The surface in question was a patch on one side of the target where a helix, the end of a strand and two loops came together. It mixed grease with charge: an exposed tryptophan, a proline and a glycine on the loops, and arginines along the helix beside them. The target was the DUF7768 domain-containing protein from a Gammaproteobacteria bacterium, and the binder laid over it was a nanobody. Everything here was computed, not measured: a model predicted the structures and its own confidence in the interface sorted better from worse, so whether any of these designs really binds is unknown.

The target's sequence: MRVFISGPYGDHNPKEVIAENVRKADKVARDLMAAGHLVYCPHTMSHGWEDDSRLTRERYLELDFSFLRFWAEGICRIPGESVGADAEMREATRLGLKWVDMPDVGQTNTQGPGDSIAGGIGG
The starting nanobody's sequence: QVQLVESGGGLVQAGGSLRLSCAASRRISNYMSIAWFRQAPGKEREFVAKIRGYDGKTTYGDSVKGRFTISRDKGKNTVYLQMDSLKPEDTAVYYCAAGFSQSYDTAEEEFDYWGQGTQVTVSS

Co-folded model of the target and the binder:
């Protein structure tokens, strides 16, 4: 299923909070990809664009809503207070998108290698 | 869109009990909080109870704490308000409300969808 990842961003938060929000969203995105979904993750799409003062909050919202409106079949909401994520949930609900539960992240590290296999590909 | 329909209202003697139901038009997700508000004639609408979607945490208004219990069924389409030890001052129209906000705020602005209400009348 094509899944939009929605969750807390970092517009007015310290850089450490922004990085943690991006890390959480990145893990959710990768877990859903591994489960056979296709994902759009705003957090990782525009991560690092904050230094470009030509890009307004409205432009980021326009980008995200284009994926939500014209690409997504479902939405996965990462917990946490976020006006932007709430707005995305309202729009997804208006569009009739499926609500996709957060993936189970309770994996205990018993003996497996890390899940960084994607980093082994040049390029 | 989400449509909410309240039921279970009626006339009850003081000291009695009622259970209100709020049925949603689609399965309520783990991300949607559900609340009950009430409005007595000539008064402002007041917060009664909330169950937060993702963690199930409950919050109660001071005037109903210890007497009312909010819960949801395992199908997650229906939320209940169990009202025990009812008093005449509990007489009001009770509204079910739902929203995606994950704050602890209980203000009406935190809820996106509202039912039409059900009348509860507690006689002495």
């Amino acid at each position: 299923m094509r899944v939009f990842i929605s969750g807390p961003y970092g517009d007015h938060n310290p850089k450490e909070v922004i990085a943690e929000n991006v890390r959480k969203a990145d893990k959710v995105a990768r877990d859903l990809m591994a489960a056979g979904h296709l994902v759009y993750c705003p957090h990782t799409m525009s991560h690092g664009w904050e230094d470009d003062s030509r890009l307004t909050r409205e432009r980021y919202l326009e980008l995200d809503f284009s994926f939500l409106r014209f690409w997504a079949e479902g939405i996965c909401r990462i917990p946490g207070e976020s006006v932007g994520a709430d707005a995305e949930m309202r729009e997804a609900t208006r569009l009739g998108l499926k609500w996709v539960d957060m993936p189970d992240v309770g994996q205990t590290n018993t003996q497996g290698p890390g899940d960084s296999i994607a980093g082994g590909i040049g390029g | 869109q989400v449509q909410l329909v309240e039921s279970g209202g009626g006339l009850v003697q003081a000291g009695g009990s009622l259970r209100l139901s709020c049925a949603a038009s689609r399965r309520i997700s783990n991300y949607m909080s559900i609340a009950w508000f009430r409005q007595a004639p000539g008064k402002e609408r007041e917060f009664v109870a909330k169950i937060r979607g993702y963690d199930g945490k409950t919050t109660y208004g001071d005037s109903v704490k210890g007497r009312f219990t909010i819960s949801r069924d395992k199908g997650k389409n229906t939320v209940y308000l169990q009202m025990d030890s009812l008093k005449p001052e509990d007489t009001a129209v009770y509204y079910c409300a739902a929203g995606f906000s994950q704050s602890y705020d209980t203000a009406e602005e935190e809820f996106d969808y509202w039912g039409q209400g059900t009348q509860v009348t507690v006689s002495s």

Residues were numbered straight along each chain, not by an antibody scheme. In the starting model, the target's Trp99 was the hub. The binder's Val2, Arg26, Ser29, Met32 and Phe100 all rested against it, and Arg26 also hydrogen-bonded to the backbone of the target's Leu97. Tyr31 reached the backbone of the target's Arg77, Val100 and Met102. Phe100, in the third loop, also covered the helix at Met89, Arg90 and Thr93. Nearby, Tyr54 and Gln102 met the target's Pro79, and Asp112 formed a salt bridge with its Arg90. This was the first baseline.

The first round made the replacement S29P, in the first binding loop. It scored far below the baseline, which stayed in place. Ser29 had sat against the target's Trp99; with Pro29, the model could not settle on a way to dock the binder, so there were no new contacts to read. Proline's ring restrains the backbone, and a likely reason is that the loop could no longer take the shape it needed.

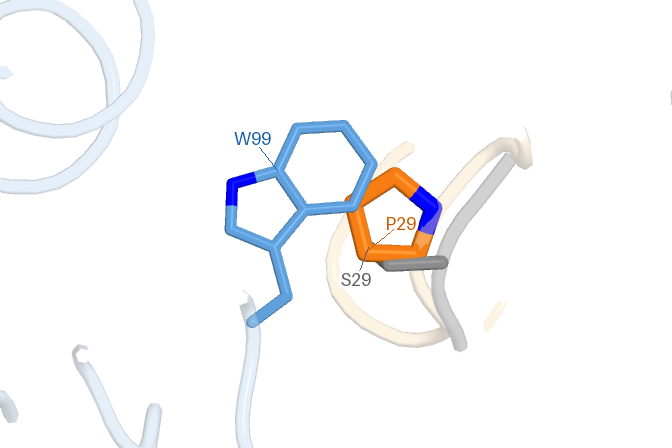
S29P, with the variant laid onto the earlier pose: old side chain in gray, new one in orange, the target's Trp99 in blue. Here and below, any dashes link polar atoms that lie close in one sampled model; the description keeps to bonds found in a majority of the models.

Next came Y113N, near the end of the third loop. The calculation disfavored it, and the baseline was kept. Tyr113 had only grazed the target's Arg90 and Thr93, while Asn113 made no lasting contact. The whole pose moved: Gln102 left the target's Pro79 and Gly80 for Arg77, and a backbone hydrogen bond between Gln1 and the target's Thr93 vanished. Perhaps the small, polar asparagine could not fill the space of the large aromatic ring.

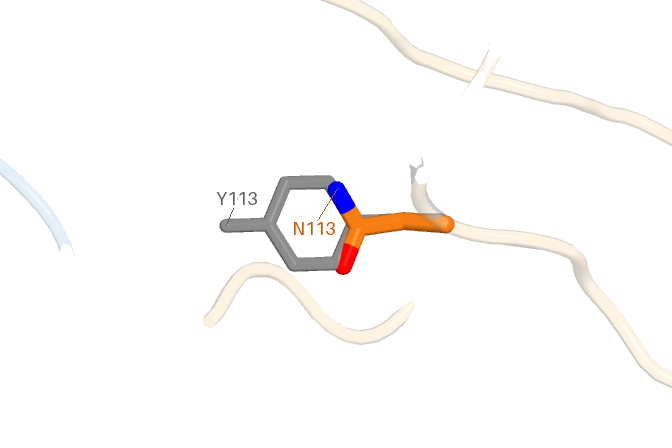
Y113N, with the old binder laid onto the new pose; no target residue lies close enough to be drawn.

The third round paired two replacements, I28M/Y54W, in the first and second loops. The pair scored level with the baseline, so nothing was carried forward. Met28, like Ile28 before it, only brushed the target's Trp99. Trp54 lay against the target's Pro79 just as Tyr54 had. One aromatic ring had stood in for another, which may be why so little changed.

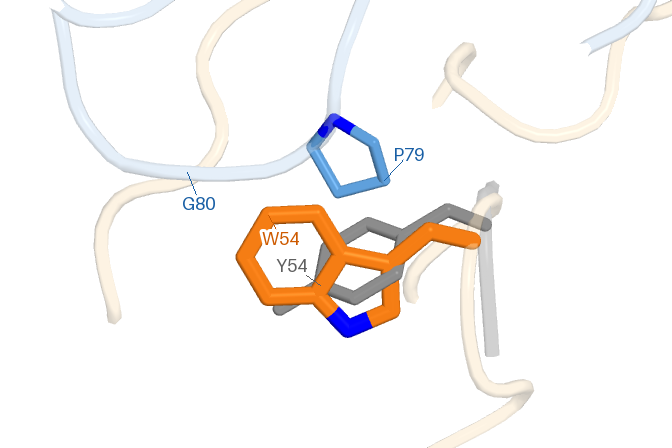
Y54W, from the paired replacement, beside the target's Pro79 and Gly80.

Then Y31F, in the first loop, removed a single hydroxyl group. It scored above the baseline and became the new one. Tyr31 had hydrogen-bonded to the backbone of the target's Arg77, Val100 and Met102 and had leaned on Arg77 and Met89. Phe31 gave up those bonds and turned to the target's Trp99, Val100 and Asp101. The plain ring probably suited the greasy Trp99 and Val100, although the contacts alone don't show why that outweighed three hydrogen bonds.

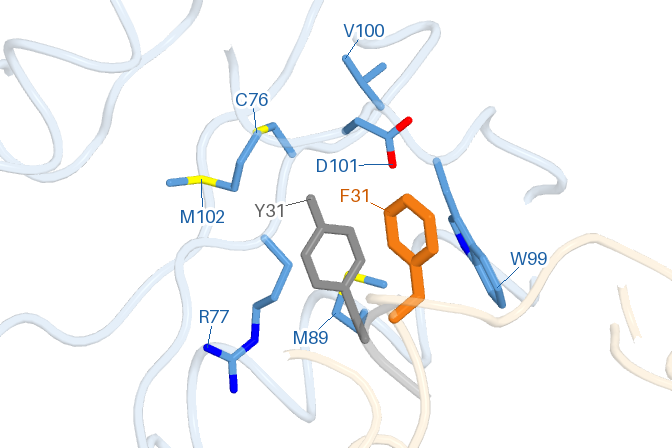
Y31F among the target's Cys76, Arg77, Met89, Trp99, Val100, Asp101 and Met102.

With Phe31 in the baseline, the following round tried Q102I in the third loop. It was strongly disfavored by the calculation and was dropped. Gln102 had touched the target's Arg77, Pro79 and Gly80, and its side chain had hydrogen-bonded to Gly80's backbone. With Ile102 the docking could no longer be placed with any confidence. Isoleucine is about as bulky but has no polar group, so the lost hydrogen bond is the likeliest cause.

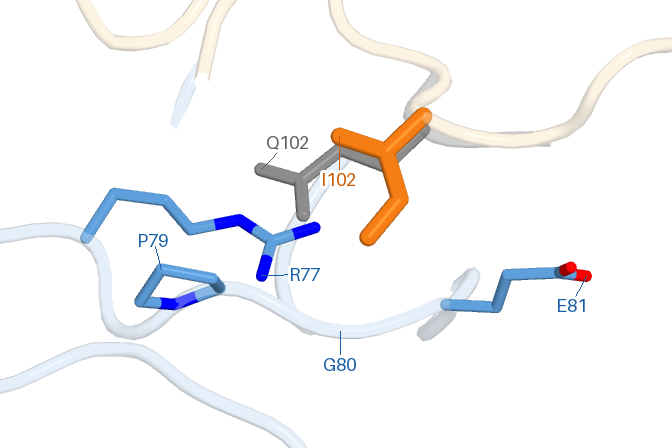
Q102I, with the variant laid onto the earlier pose, near the target's Arg77, Pro79, Gly80 and Glu81.

Two residues further along the same loop, the replacement was Y104D. This one was predicted to boost binding, and it joined the baseline. Neither Tyr104 nor Asp104 held on to any target residue, so the contacts don't explain the gain. The change swapped a large aromatic side chain for a small, negatively charged one, but how that helped remained open.

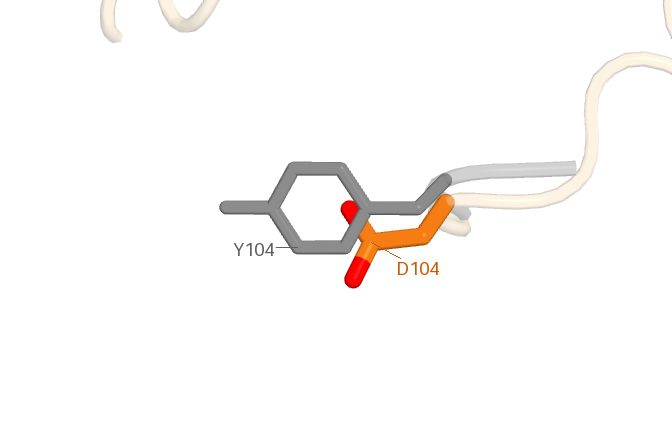
Y104D in the third loop, with no target residue close enough to be drawn.

The next round returned to position 31 with F31Y, putting the hydroxyl back. It scored below the baseline, and Phe31 stayed. Tyr31 recovered hydrogen bonds to the backbone of the target's Arg77 and Val100 and touched Arg77, Met89, Trp99 and Val100, but it lost Asp101, and the pose shifted. Now tested in both directions, the position gave the same answer each time: the less polar ring was preferred, even at the price of hydrogen bonds.

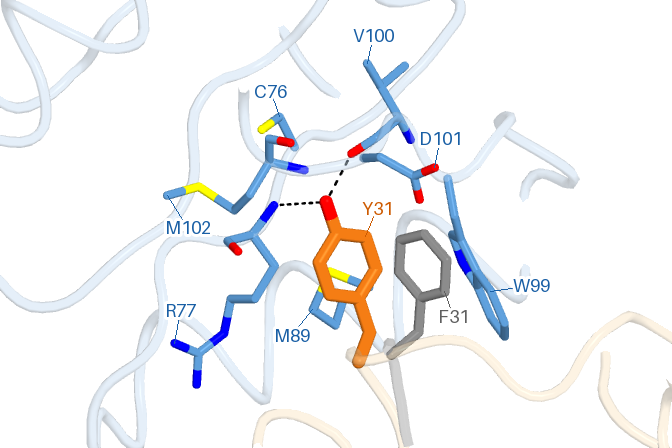
F31Y among the target's Cys76, Arg77, Met89, Trp99, Val100, Asp101 and Met102.

F100S/S101M came next, two neighboring replacements in the third loop. Together they scored far below the baseline and were set aside. Phe100 had covered the target's Met89, Arg90, Thr93 and Trp99, while Ser101 had merely skimmed Asp86. Afterward the model offered no dependable docking. Losing the large ring at 100 may have been the main damage, but the pair could not say which change was to blame.

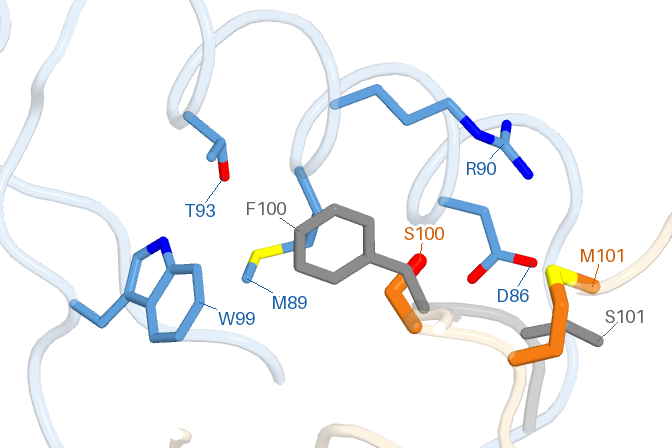
F100S/S101M, with the variant laid onto the earlier pose, near the target's Asp86, Met89, Arg90, Thr93 and Trp99.

In the first loop, M32G was tried. It was predicted to diminish binding, and the baseline held. Met32 had rested against the target's Trp99; Gly32 has no side chain to do so. The pose shifted, and although Asn30 moved onto Trp99, Val2 left it, Phe31 let go of the target's Val100, and the backbone bond from Gln1 to Thr93 was lost. The missing greasy bulk against Trp99 is the probable reason.

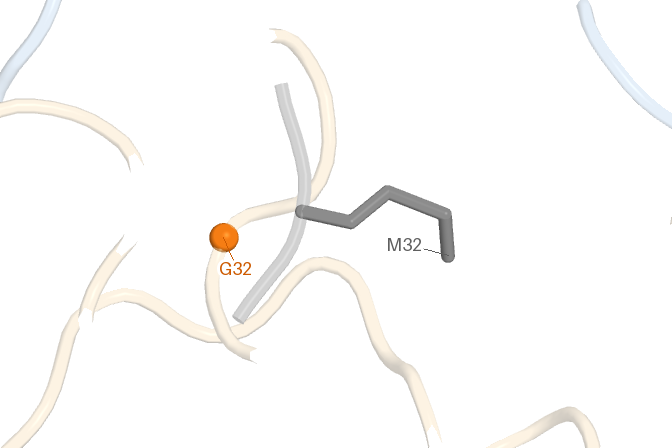
M32G, with the old binder laid onto the new pose; no target residue lies close enough to be drawn.

A second pair in the first loop followed: I28A/S29V. The calculation favored it, and both replacements entered the baseline. Ala28 only grazed the target's Trp99, as Ile28 had. Ser29 had already lost its hold on the target in the current baseline, and Val29 found none. The bond between Gln1 and Thr93 disappeared as well, so the contacts leave the gain unexplained, and the credit can't be divided between the two.

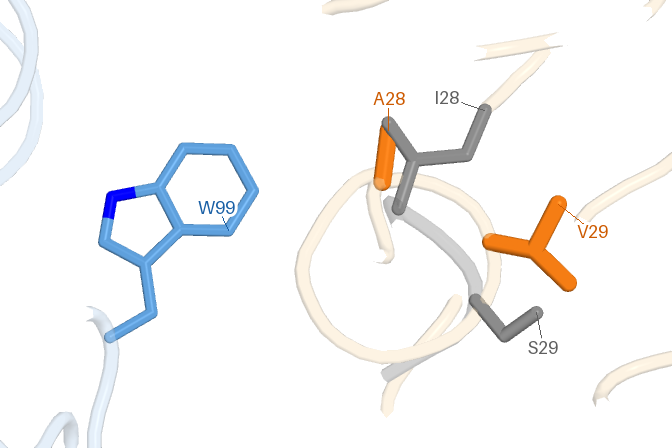
I28A/S29V in the first loop, beside the target's Trp99.

The round after that tested position 100 by itself, with F100N. It fell far below the baseline and was rejected. Phe100 had by then spread over the target's Asp86, Met89, Arg90, Thr93 and Trp99; with Asn100 no trustworthy docking emerged. This time no second change clouded the picture. Asparagine is smaller and polar, and presumably could not replace a broad aromatic ring on that surface.

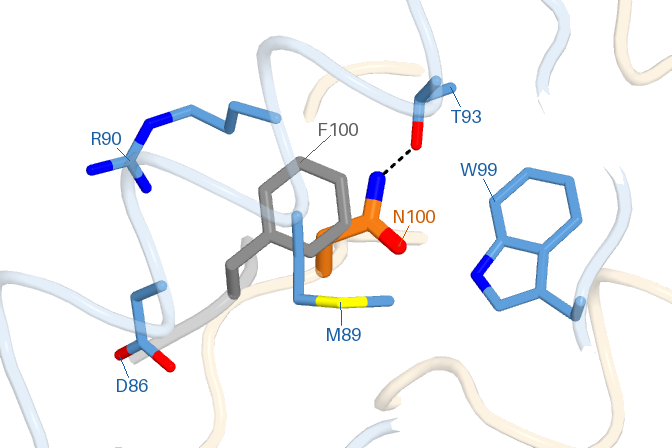
F100N near the target's Asp86, Met89, Arg90, Thr93 and Trp99.

Position 32 came up again, as M32E. The calculation came down heavily against it, and Met32 remained. The methionine's contact with the target's Trp99 gave way to a docking too uncertain to interpret. Glutamate has length but carries a negative charge, which was probably a poor match for a greasy aromatic surface.

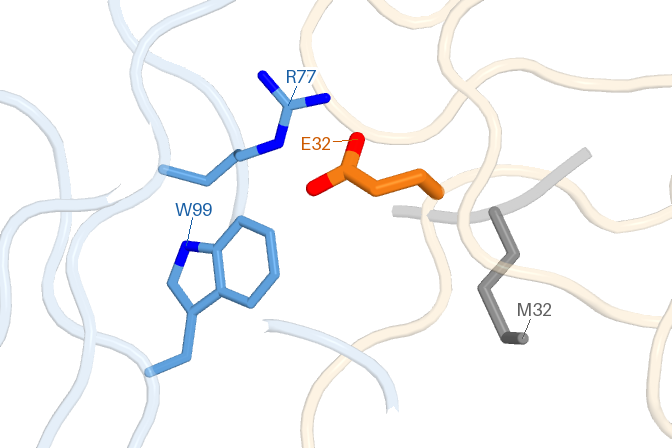
M32E near the target's Arg77 and Trp99.

Then came another pair, R26W/Y54I, split between the first and second loops. It scored far below the baseline and went no further. Arg26 had hydrogen-bonded to the backbone of the target's Leu97 and lain along Trp99, while Tyr54 had covered Pro79. Neither new residue could be placed reliably. Tryptophan lacks arginine's charge and isoleucine lacks an aromatic ring; either loss might have mattered, and this round could not separate them.

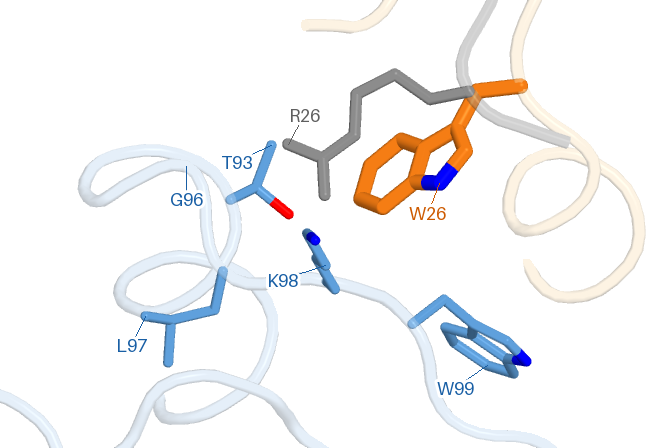
R26W, from the paired replacement, near the target's Thr93, Gly96, Leu97, Lys98 and Trp99.

S101R put a positive charge in the third loop. The calculation saw no real difference, and the baseline was left alone. Arg101 met the target's Asp86 only fleetingly, as Ser101 had, despite their opposite charges. Phe100 lost its contact with Asp86, while Ile51, Gly56 and Arg72 picked up contacts with the target's Gly114. Those gains and losses may simply have balanced.

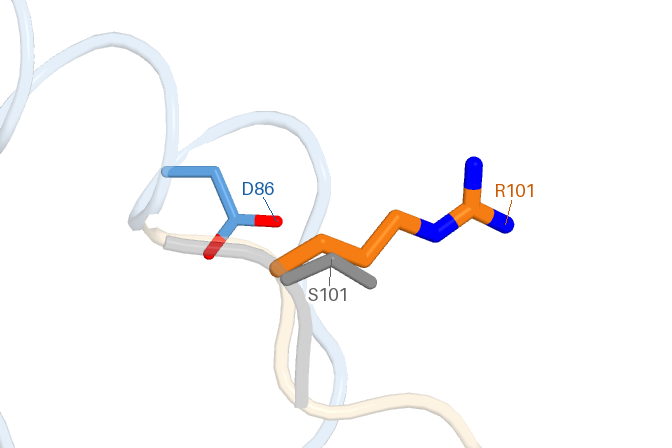
S101R, with the old binder laid onto the new pose, near the target's Asp86.

R26M/Q102G changed the first and third loops at once. It was strongly disfavored, and the baseline stood. Met26 still lay on the target's Trp99 but lost the hydrogen bond to Leu97's backbone. Gly102 gave up the side-chain bond to Gly80, and its own backbone bonded to Asp86 instead. The pose shifted, and a new salt bridge between Arg72 and the target's Asp115 did not rescue the score. The loss of two polar side chains is a plausible cause, though their shares can't be told apart.

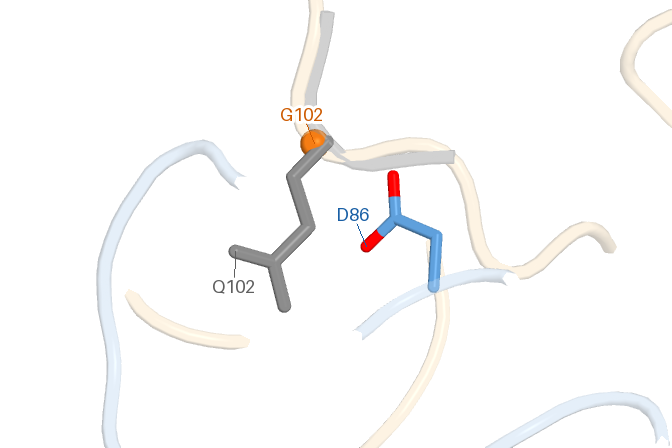
Q102G, from the paired replacement, with the old binder laid onto the new pose, near the target's Asp86.

That was the last round. The best design overall was therefore the baseline reached with I28A/S29V, which also carried Y31F and Y104D. It was predicted to be far better than the starting nanobody.

The final nanobody's sequence: QVQLVESGGGLVQAGGSLRLSCAASRRAVNFMSIAWFRQAPGKEREFVAKIRGYDGKTTYGDSVKGRFTISRDKGKNTVYLQMDSLKPEDTAVYYCAAGFSQSDDTAEEEFDYWGQGTQVTVSS

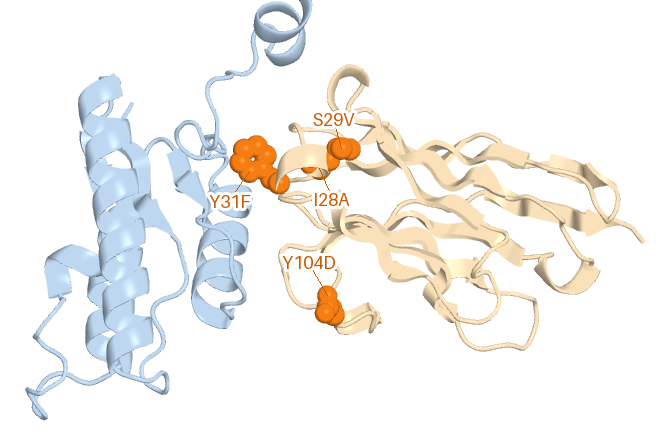
The whole final complex, target in pale blue and binder in pale orange, with the side chains that differ from the start as orange spheres.

So what did this target want, as far as the predictions went? Above all, they favored greasy cover for the target's Trp99. At position 100 that meant a large aromatic: Phe100 spanned Trp99 and the neighboring helix, and asparagine alone was enough to undo it. At 32 it meant methionine, not glycine and still less glutamate. At 31 phenylalanine beat tyrosine both times they were compared.

Polar side chains earned their place at the edges. Gln102 was favored for its bond to Gly80's backbone, and isoleucine there was costly. Arg26 looked worth keeping for its bond to Leu97, though its replacements were only tried alongside other changes. Asp112, paired with the target's Arg90, and Arg27, paired with Asp101 in the final model, were never varied; opposite charges make both sensible to keep.

At 54 an aromatic ring over Pro79 seemed to suffice, tyrosine or tryptophan, with the doubt that both tests there were paired. Tyr113 was favored over asparagine despite its light touch. Position 101 tolerated arginine without benefit. Proline at 29 was best avoided, while valine there, together with alanine at 28, was accepted. Asp104 was favored for reasons the contacts never showed, a reminder that a residue can matter to a prediction without touching the target.